Interviewer: A tryptophan sits beside a phenylalanine on a helix of our target, a phosphoesterase from a Veillonellaceae bacterium. Facing them is an 87-residue minibinder.

The target sequence is MKIGVISDTHGNMTAIKKAAEAAGAVDLWLHCGDYSWDSDYLKRLTGVQVIAAKGNCDGGAPTKLDEFLNLEGLSIWLTHGHRYHVNQGLAELRFWARQYEAAIVVFGHTHIPELIKDAESLLFNPGSASLPSNNQKPTFGIITIDGDNISACQIELL

The starting binder, our first template, is MSFDLENLIKISEVVKEAEEAAKAYEKVLKNPGDKEAYREYRAAQRKFLQHLNDLDESSQEFIFKNFKKLFRRLLNAHKEYLDLYDQ

This is the structural model for those sequences.
């Protein structure tokens, strides 16, 4: 199963289109929020289901703060991360990931790509497709699930 | 799993702080919109998480395995908070 992961698109339709083209065929898109509404464009563009979390800028969106998925027998927690104060470090996110027993935590908000193995969880931030932090390039992510094997990477948008 | 006395004291203190964080979170739920109650919870949570993360991995695993009811209490409060304020 190949999963596209995008976050913090902030209404940048060109960045979303570049990410969709670079990803190629995927089975599912995850959008970590800011803006949740950008998932509608991504779905129309690709014809692929998009599951989106509510970001700190998404106050009126119908999306949830936390999405709990089971994909190929793996527990996945999708969240924007702002409610867990991820700009101040990952201590809260790691604590709740353990309580939720998540195999993968997909988050955003920091605009910084991250890939961290923590205990039994993979913590994955695709970075921002629109507004990268600290002179980094805009990015999105790919997660591949093949049985018990999980791989994930961030891809720069050029 | 064998712990020395200093580690057992630290483990006991972290468990007590988790209990204090759970009580503080439940107070937030009983007092909707009380920003001081929320700030008190945040302070208790920060203290708990700081000291938890200062422990080695085996001490952390011991806490989570042996105090499951306490962490279920915290998780239930957290889920209820999100249900109230996720709009």
């Amino acid at each position: 199963m190949k999963i596209g992961v995008i976050s913090d698109t902030h209404g940048n339709m060109t960045a979303i289109k570049k990410a969709a083209e670079a990803a190629g065929a995927v089975d599912l898109w995850l959008h970590c929020g800011d803006y949740s509404w950008d998932s509608d464009y991504l779905k129309r563009l690709t014809g692929v289901q998009v599951i989106a979390a509510k970001g700190n800028c998404d106050g009126g969106a119908p999306t949830k703060l936390d999405e709990f998925l089971n994909l190929e027998g793996l527990s996945i927690w999708l969240t924007h991360g702002h409610r867990y104060h991820v700009n101040q470090g990952l201590a809260e996110l790691r604590f709740w990931a353990r309580q939720y027993e998540a195999a993968i935590v997909v988050f955003g908000h920091t605009h910084i790509p991250e890939l961290i193995k923590d205990a039994e969880s993979l913590l994955f931030n695709p970075g921002s497709a629109s507004l990268p932090s600290n002179n980094q390039k805009p990015t999105f992510g790919i997660i591949t699930i093949d049985g018990d094997n999980i791989s994930a990477c961030q891809i720069e948008l050029l | 799993m064998s712990f020395d006395l200093e580690n057992l004291i630290k483990i006991s203190e972290v468990v007590k702080e988790a209990e204090e964080a759970a009580k503080a979170y439940e107070k937030v739920l009983k007092n909707p919109g009380d920003k001081e109650a929320y700030r008190e919870y945040r302070a208790a949570q920060r203290k708990f998480l700081q000291h938890l993360n200062d422990l080695d991995e085996s001490s952390q695993e011991f806490i989570f395995k042996n105090f499951k009811k306490l962490f279920r209490r915290l998780l239930n409060a957290h889920k209820e908070y999100l249900d109230l304020y996720d709009q």

Designer: Those are the target's Trp96 and Phe95. Every structure and binding outcome here is computed, not measured.

Interviewer: The binder's Leu52 and Asn53, in helix 2, graze target Phe95 and Ala91 respectively. Does Leu52Asn with Asn53Asp make the association less stable?

Designer: Yes, much less stable in the prediction, with no reliable placement. Added polarity may suit this hydrophobic edge poorly.

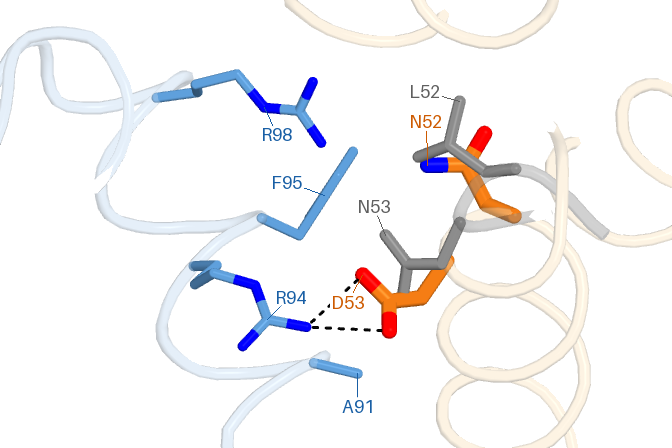
Leu52Asn and Asn53Asp near target Ala91 and Phe95, with old side chains gray, new ones orange and target residues blue. Here and below, any dashes link polar atoms that lie close in one sampled model; the discussion ignores those that don't recur across predictions.

Interviewer: Judge Gln45Phe with Tyr81Trp. Gln45 lies against target Glu92, and Tyr81 brushes target Arg83. Does binding drop?

Designer: Yes, predicted binding drops. The binder sits differently, with Phe45 on target Gln99 and Trp81 on target Phe95 and Trp96. The larger rings may not fit the original arrangement.

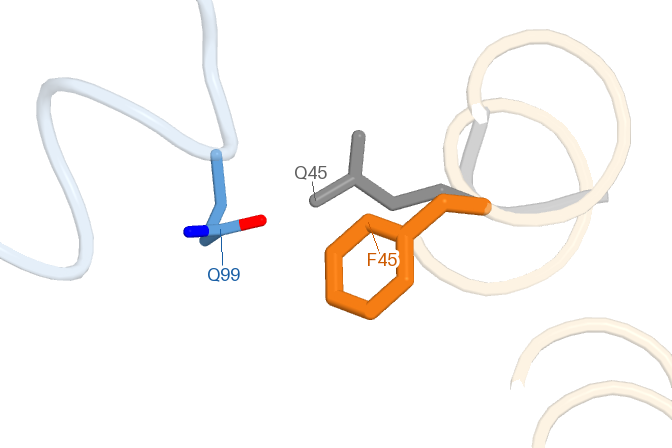
Gln45Phe by target Gln99, with the old binder laid onto the new pose.

Interviewer: The binder's Phe48 and Phe64 both touch target Phe95, and Phe64 also meets target Arg98. Would Phe48Val with Phe64Ile strengthen the grip?

Designer: No, the modelled grip weakens greatly, and no convincing pose emerges. Smaller side chains probably leave Phe95 poorly enclosed.

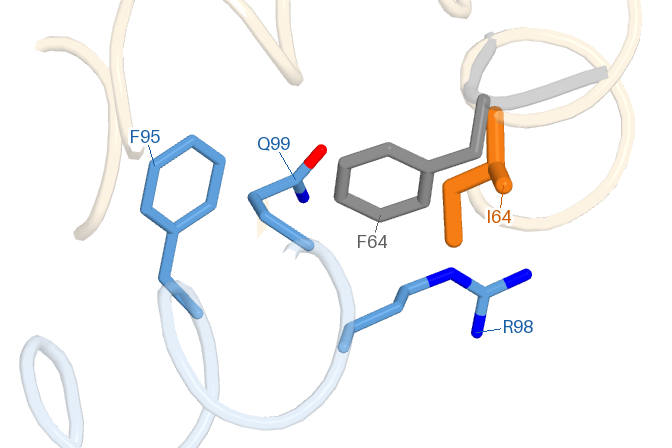
Phe64Ile near target Phe95, Arg98 and Gln99, with the mutant laid onto the template's pose.

Interviewer: In helix 2, Arg42 hydrogen-bonds to target His85 and forms a salt bridge with target Glu92, while Arg46 skims target Gln88. Should Arg42Glu with Arg46Ala keep, gain or lose binding?

Designer: It is likely to gain, and becomes the template. Glu42 keeps the His85 bond without the salt bridge, and Ala46 has no steady contact. The binder's Leu82 picks up target Asp66 and Phe68, while its Asp86 stops packing against target Leu65. The salt bridge appears dispensable, though neither mutation can be credited alone.

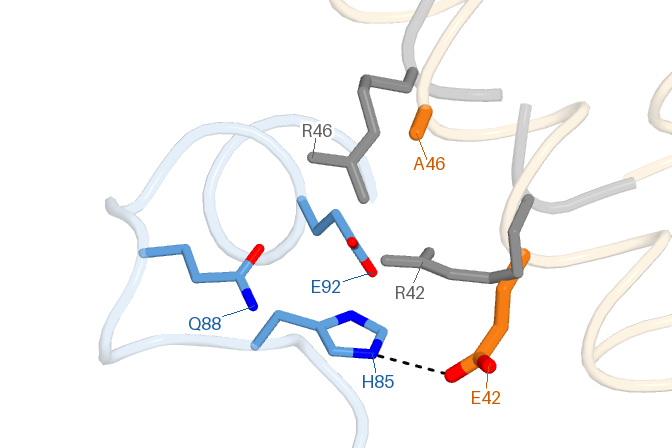
Arg42Glu and Arg46Ala near target His85, Gln88 and Glu92.

Interviewer: Leu49 rests on target Glu92 and Phe95. His78, in helix 4, touches target Trp96 and hydrogen-bonds to target Tyr84 and Tyr100. Could Leu49Arg with His78Tyr cost some grip?

Designer: Yes, the predicted grip loosens sharply, leaving the binder's position uncertain. Arginine may put charge into a hydrophobic contact, and tyrosine may overfill histidine's niche.

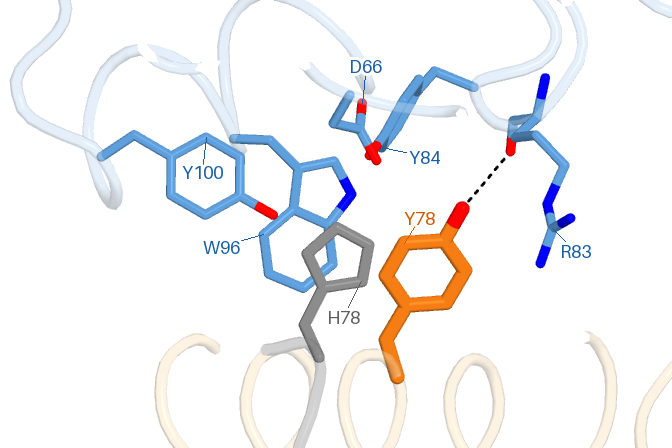
His78Tyr among target Tyr84, Trp96 and Tyr100.

Interviewer: The binder's Tyr25 touches target Trp96, and its Leu82 touches target Leu65, Asp66 and Phe68. Does Tyr25Arg with Leu82Val destabilize the association?

Designer: Yes, severely, according to the prediction, which yields no dependable complex. Valine may fall short of its partners, or arginine may replace the ring poorly.

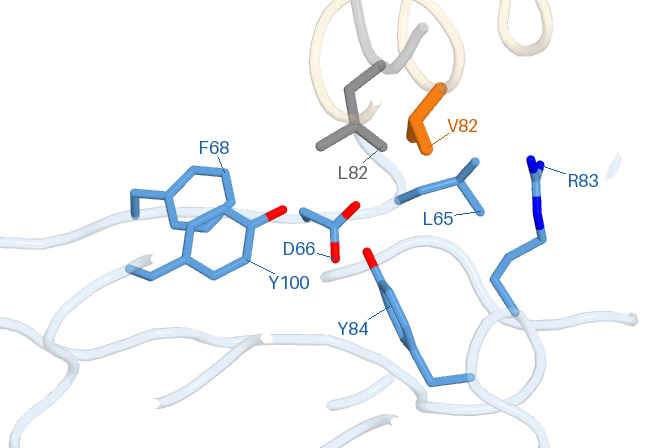
Leu82Val near target Leu65, Asp66 and Phe68.

Interviewer: Judge Glu42Leu with Gln45Pro. Glu42 bonds to target His85, and Gln45 lightly touches target Glu92 and Trp96. Does binding drop?

Designer: Yes, predicted binding plunges, with no settled pose. Leucine's side chain cannot hydrogen-bond, and proline probably distorts helix 2.

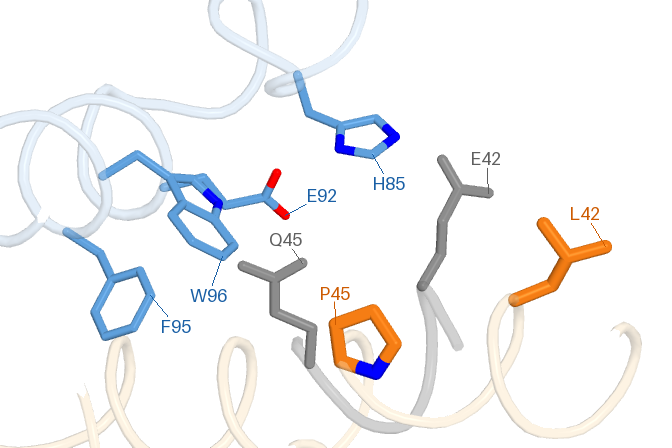
Glu42Leu and Gln45Pro near target His85, Glu92 and Trp96.

Interviewer: Phe64, in helix 3, meets target Phe95 and Arg98. Phe71, in helix 4, also lies against Phe95. Would Phe64Asn with Phe71Lys strengthen the grip?

Designer: No, it is expected to weaken greatly, and the binder finds no reliable seat. Polar replacements presumably strip away Phe95's hydrophobic cover.

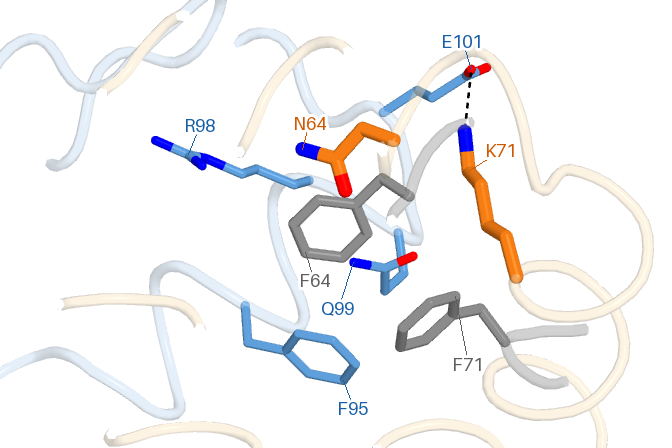
Phe64Asn and Phe71Lys near target Phe95, Arg98 and Gln99.

Interviewer: Neither Glu19, in helix 1, nor Pro32, in a loop, steadily touches the target. Is Glu19Arg with Pro32Ile expected to keep, gain or lose binding?

Designer: It is likely to gain, so we carry both forward. Neither new residue makes steady contact. The binder's Tyr38 now meets target Arg83, while its His78 loses the bond to target Tyr100. These contacts don't readily explain the gain.

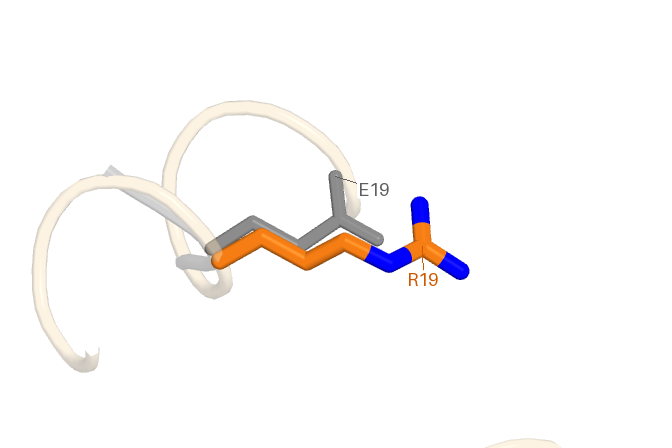
Glu19Arg, with no target residue close enough to draw.

Interviewer: Gln45 grazes target Glu92, Phe95 and Trp96, while Ser58, in helix 3, has no lasting target contact. Could Gln45Met with Ser58Glu cost some grip?

Designer: Yes, the computed grip loosens drastically. Without a trustworthy pose, there are no contacts to show which mutation is responsible.

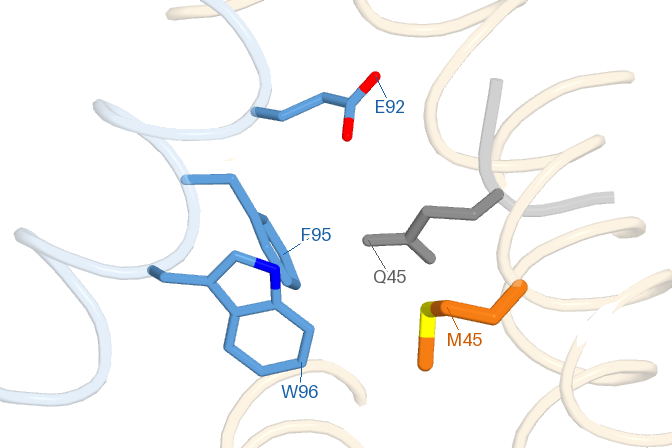
Gln45Met near target Glu92, Phe95 and Trp96.

Interviewer: The binder's Val14 and Ser59 make no steady target contact. Does Val14Ala with Ser59Ala make the association less stable?

Designer: No, predicted stability is about the same, and the template stays. Both alanines remain off the interface, which may explain the tolerance. The binder's His78 regains its bond to target Tyr100 without evident benefit.

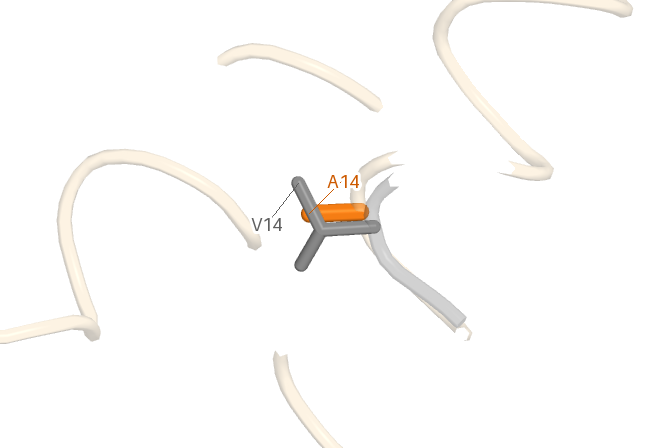
Val14Ala, with no target residue within drawing range.

Interviewer: Judge Leu74Ile with Tyr81Phe. Leu74 contacts target Phe95 and Trp96, and Tyr81 now hydrogen-bonds to target Arg83. Does binding drop?

Designer: Yes, it drops in the model. Ile74 keeps both partners, and Phe81 still touches Arg83 but lacks the bonding hydroxyl. That loss may matter, as may isoleucine's different branching.

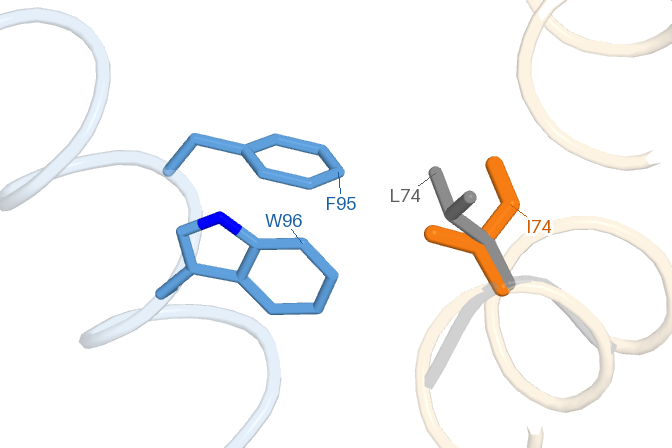
Leu74Ile beside target Phe95 and Trp96.

Interviewer: Leu49 sits on target Glu92 and Phe95, and Phe64 on target Phe95 and Arg98. Would Leu49Phe with Phe64Asn strengthen the grip?

Designer: No, the predicted grip is far weaker. Phe49 adds target Trp96 to its partners, but Asn64 makes no steady contact. The binder also loses Tyr25 on target Trp96, Tyr38 on target Arg83, and Glu42's bond to target His85. Every mutant lacking Phe64 fares badly, suggesting its ring matters, although it never changes alone.

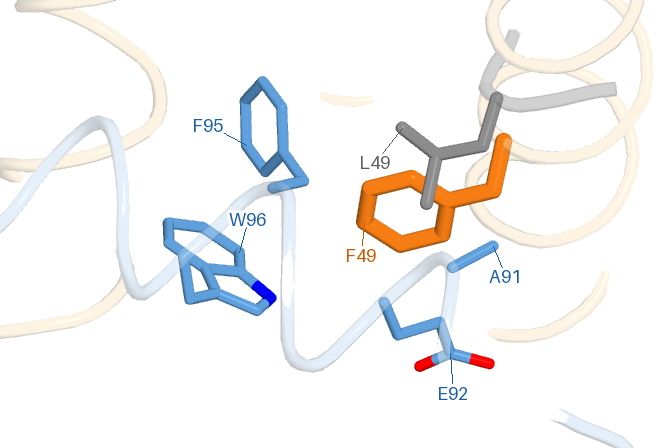
Leu49Phe near target Glu92, Phe95 and Trp96.

Interviewer: Gln45 only skims target Glu92, Phe95 and Trp96, and Ala77, in helix 4, has no steady target contact. Should Gln45Met with Ala77Leu keep, gain or lose binding?

Designer: It is likely to gain, and becomes the template. Met45 nestles against both target rings, while Leu77 stays off the interface. The binder's Tyr25 leaves Trp96, and its Leu74 leaves both rings. Flexible, nonpolar methionine plausibly suits this surface. Since it also appears in an earlier large loss, its companion mutation evidently matters.

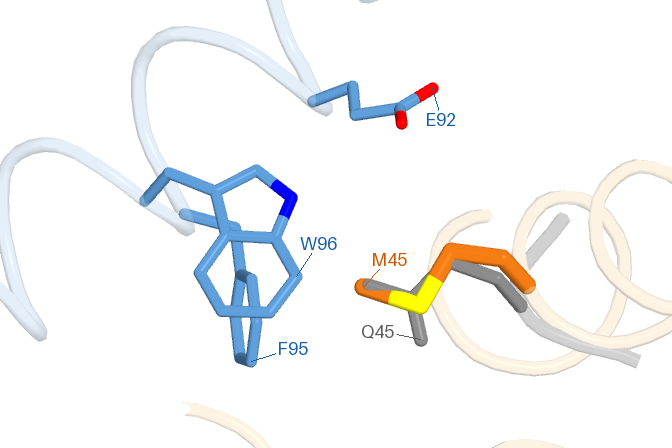
Gln45Met beside target Glu92, Phe95 and Trp96.

Interviewer: The binder's Asp56, in a loop, has no steady target contact, and its Tyr85 leans on target Leu65. Could Asp56Thr with Tyr85Ala cost some grip?

Designer: Yes, the modelled grip loosens greatly. Thr56 stays clear of the target, Ala85 scarcely reaches Leu65, and the binder's Glu42 no longer packs against target His85. Removing the ring probably uncovers Leu65, though the loop change may contribute.

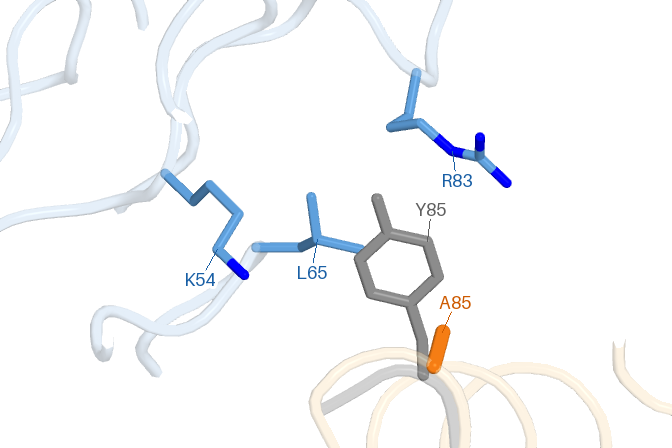
Tyr85Ala near target Lys54, Leu65 and Arg83.

Interviewer: Which design comes out best?

Designer: The one carrying Glu19Arg, Pro32Ile, Arg42Glu, Gln45Met, Arg46Ala and Ala77Leu. It is predicted to bind far better than the start, with a confidently modelled interface.

Its sequence is MSFDLENLIKISEVVKEAREAAKAYEKVLKNIGDKEAYREYEAAMAKFLQHLNDLDESSQEFIFKNFKKLFRRLLNLHKEYLDLYDQ

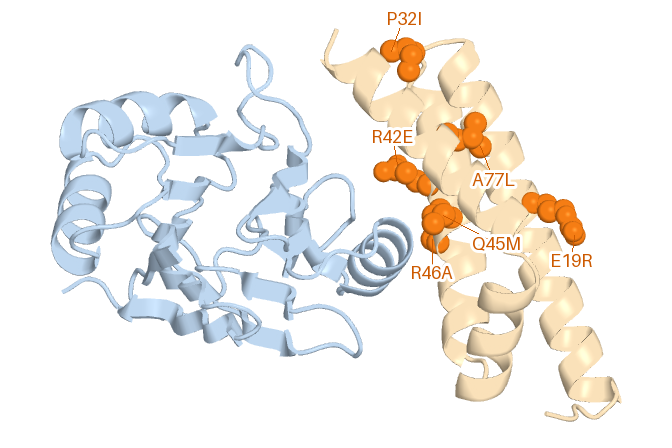
The final complex, with the target pale blue, the binder pale orange and the mutated side chains as orange spheres.

Interviewer: So what does this target want?

Designer: The predictions favor hydrophobic cover for target Phe95, supplied by the binder's Met45, Phe48, Leu49, Phe64 and Phe71, with Met45 and Leu75 against target Trp96. Around target Leu65, they favor large side chains like the binder's Leu82 and Tyr85. Nearby they favor hydrogen-bonding partners: binder Glu42 for target His85, binder His78 for target Tyr84, and binder Tyr81 for target Arg83.

Because the mutations come in pairs, single-position lessons remain inferences. Still, the predictions argue against shrinking the hydrophobic contacts or making them polar, enlarging the rings at binder positions 78 and 81, and putting proline in helix 2.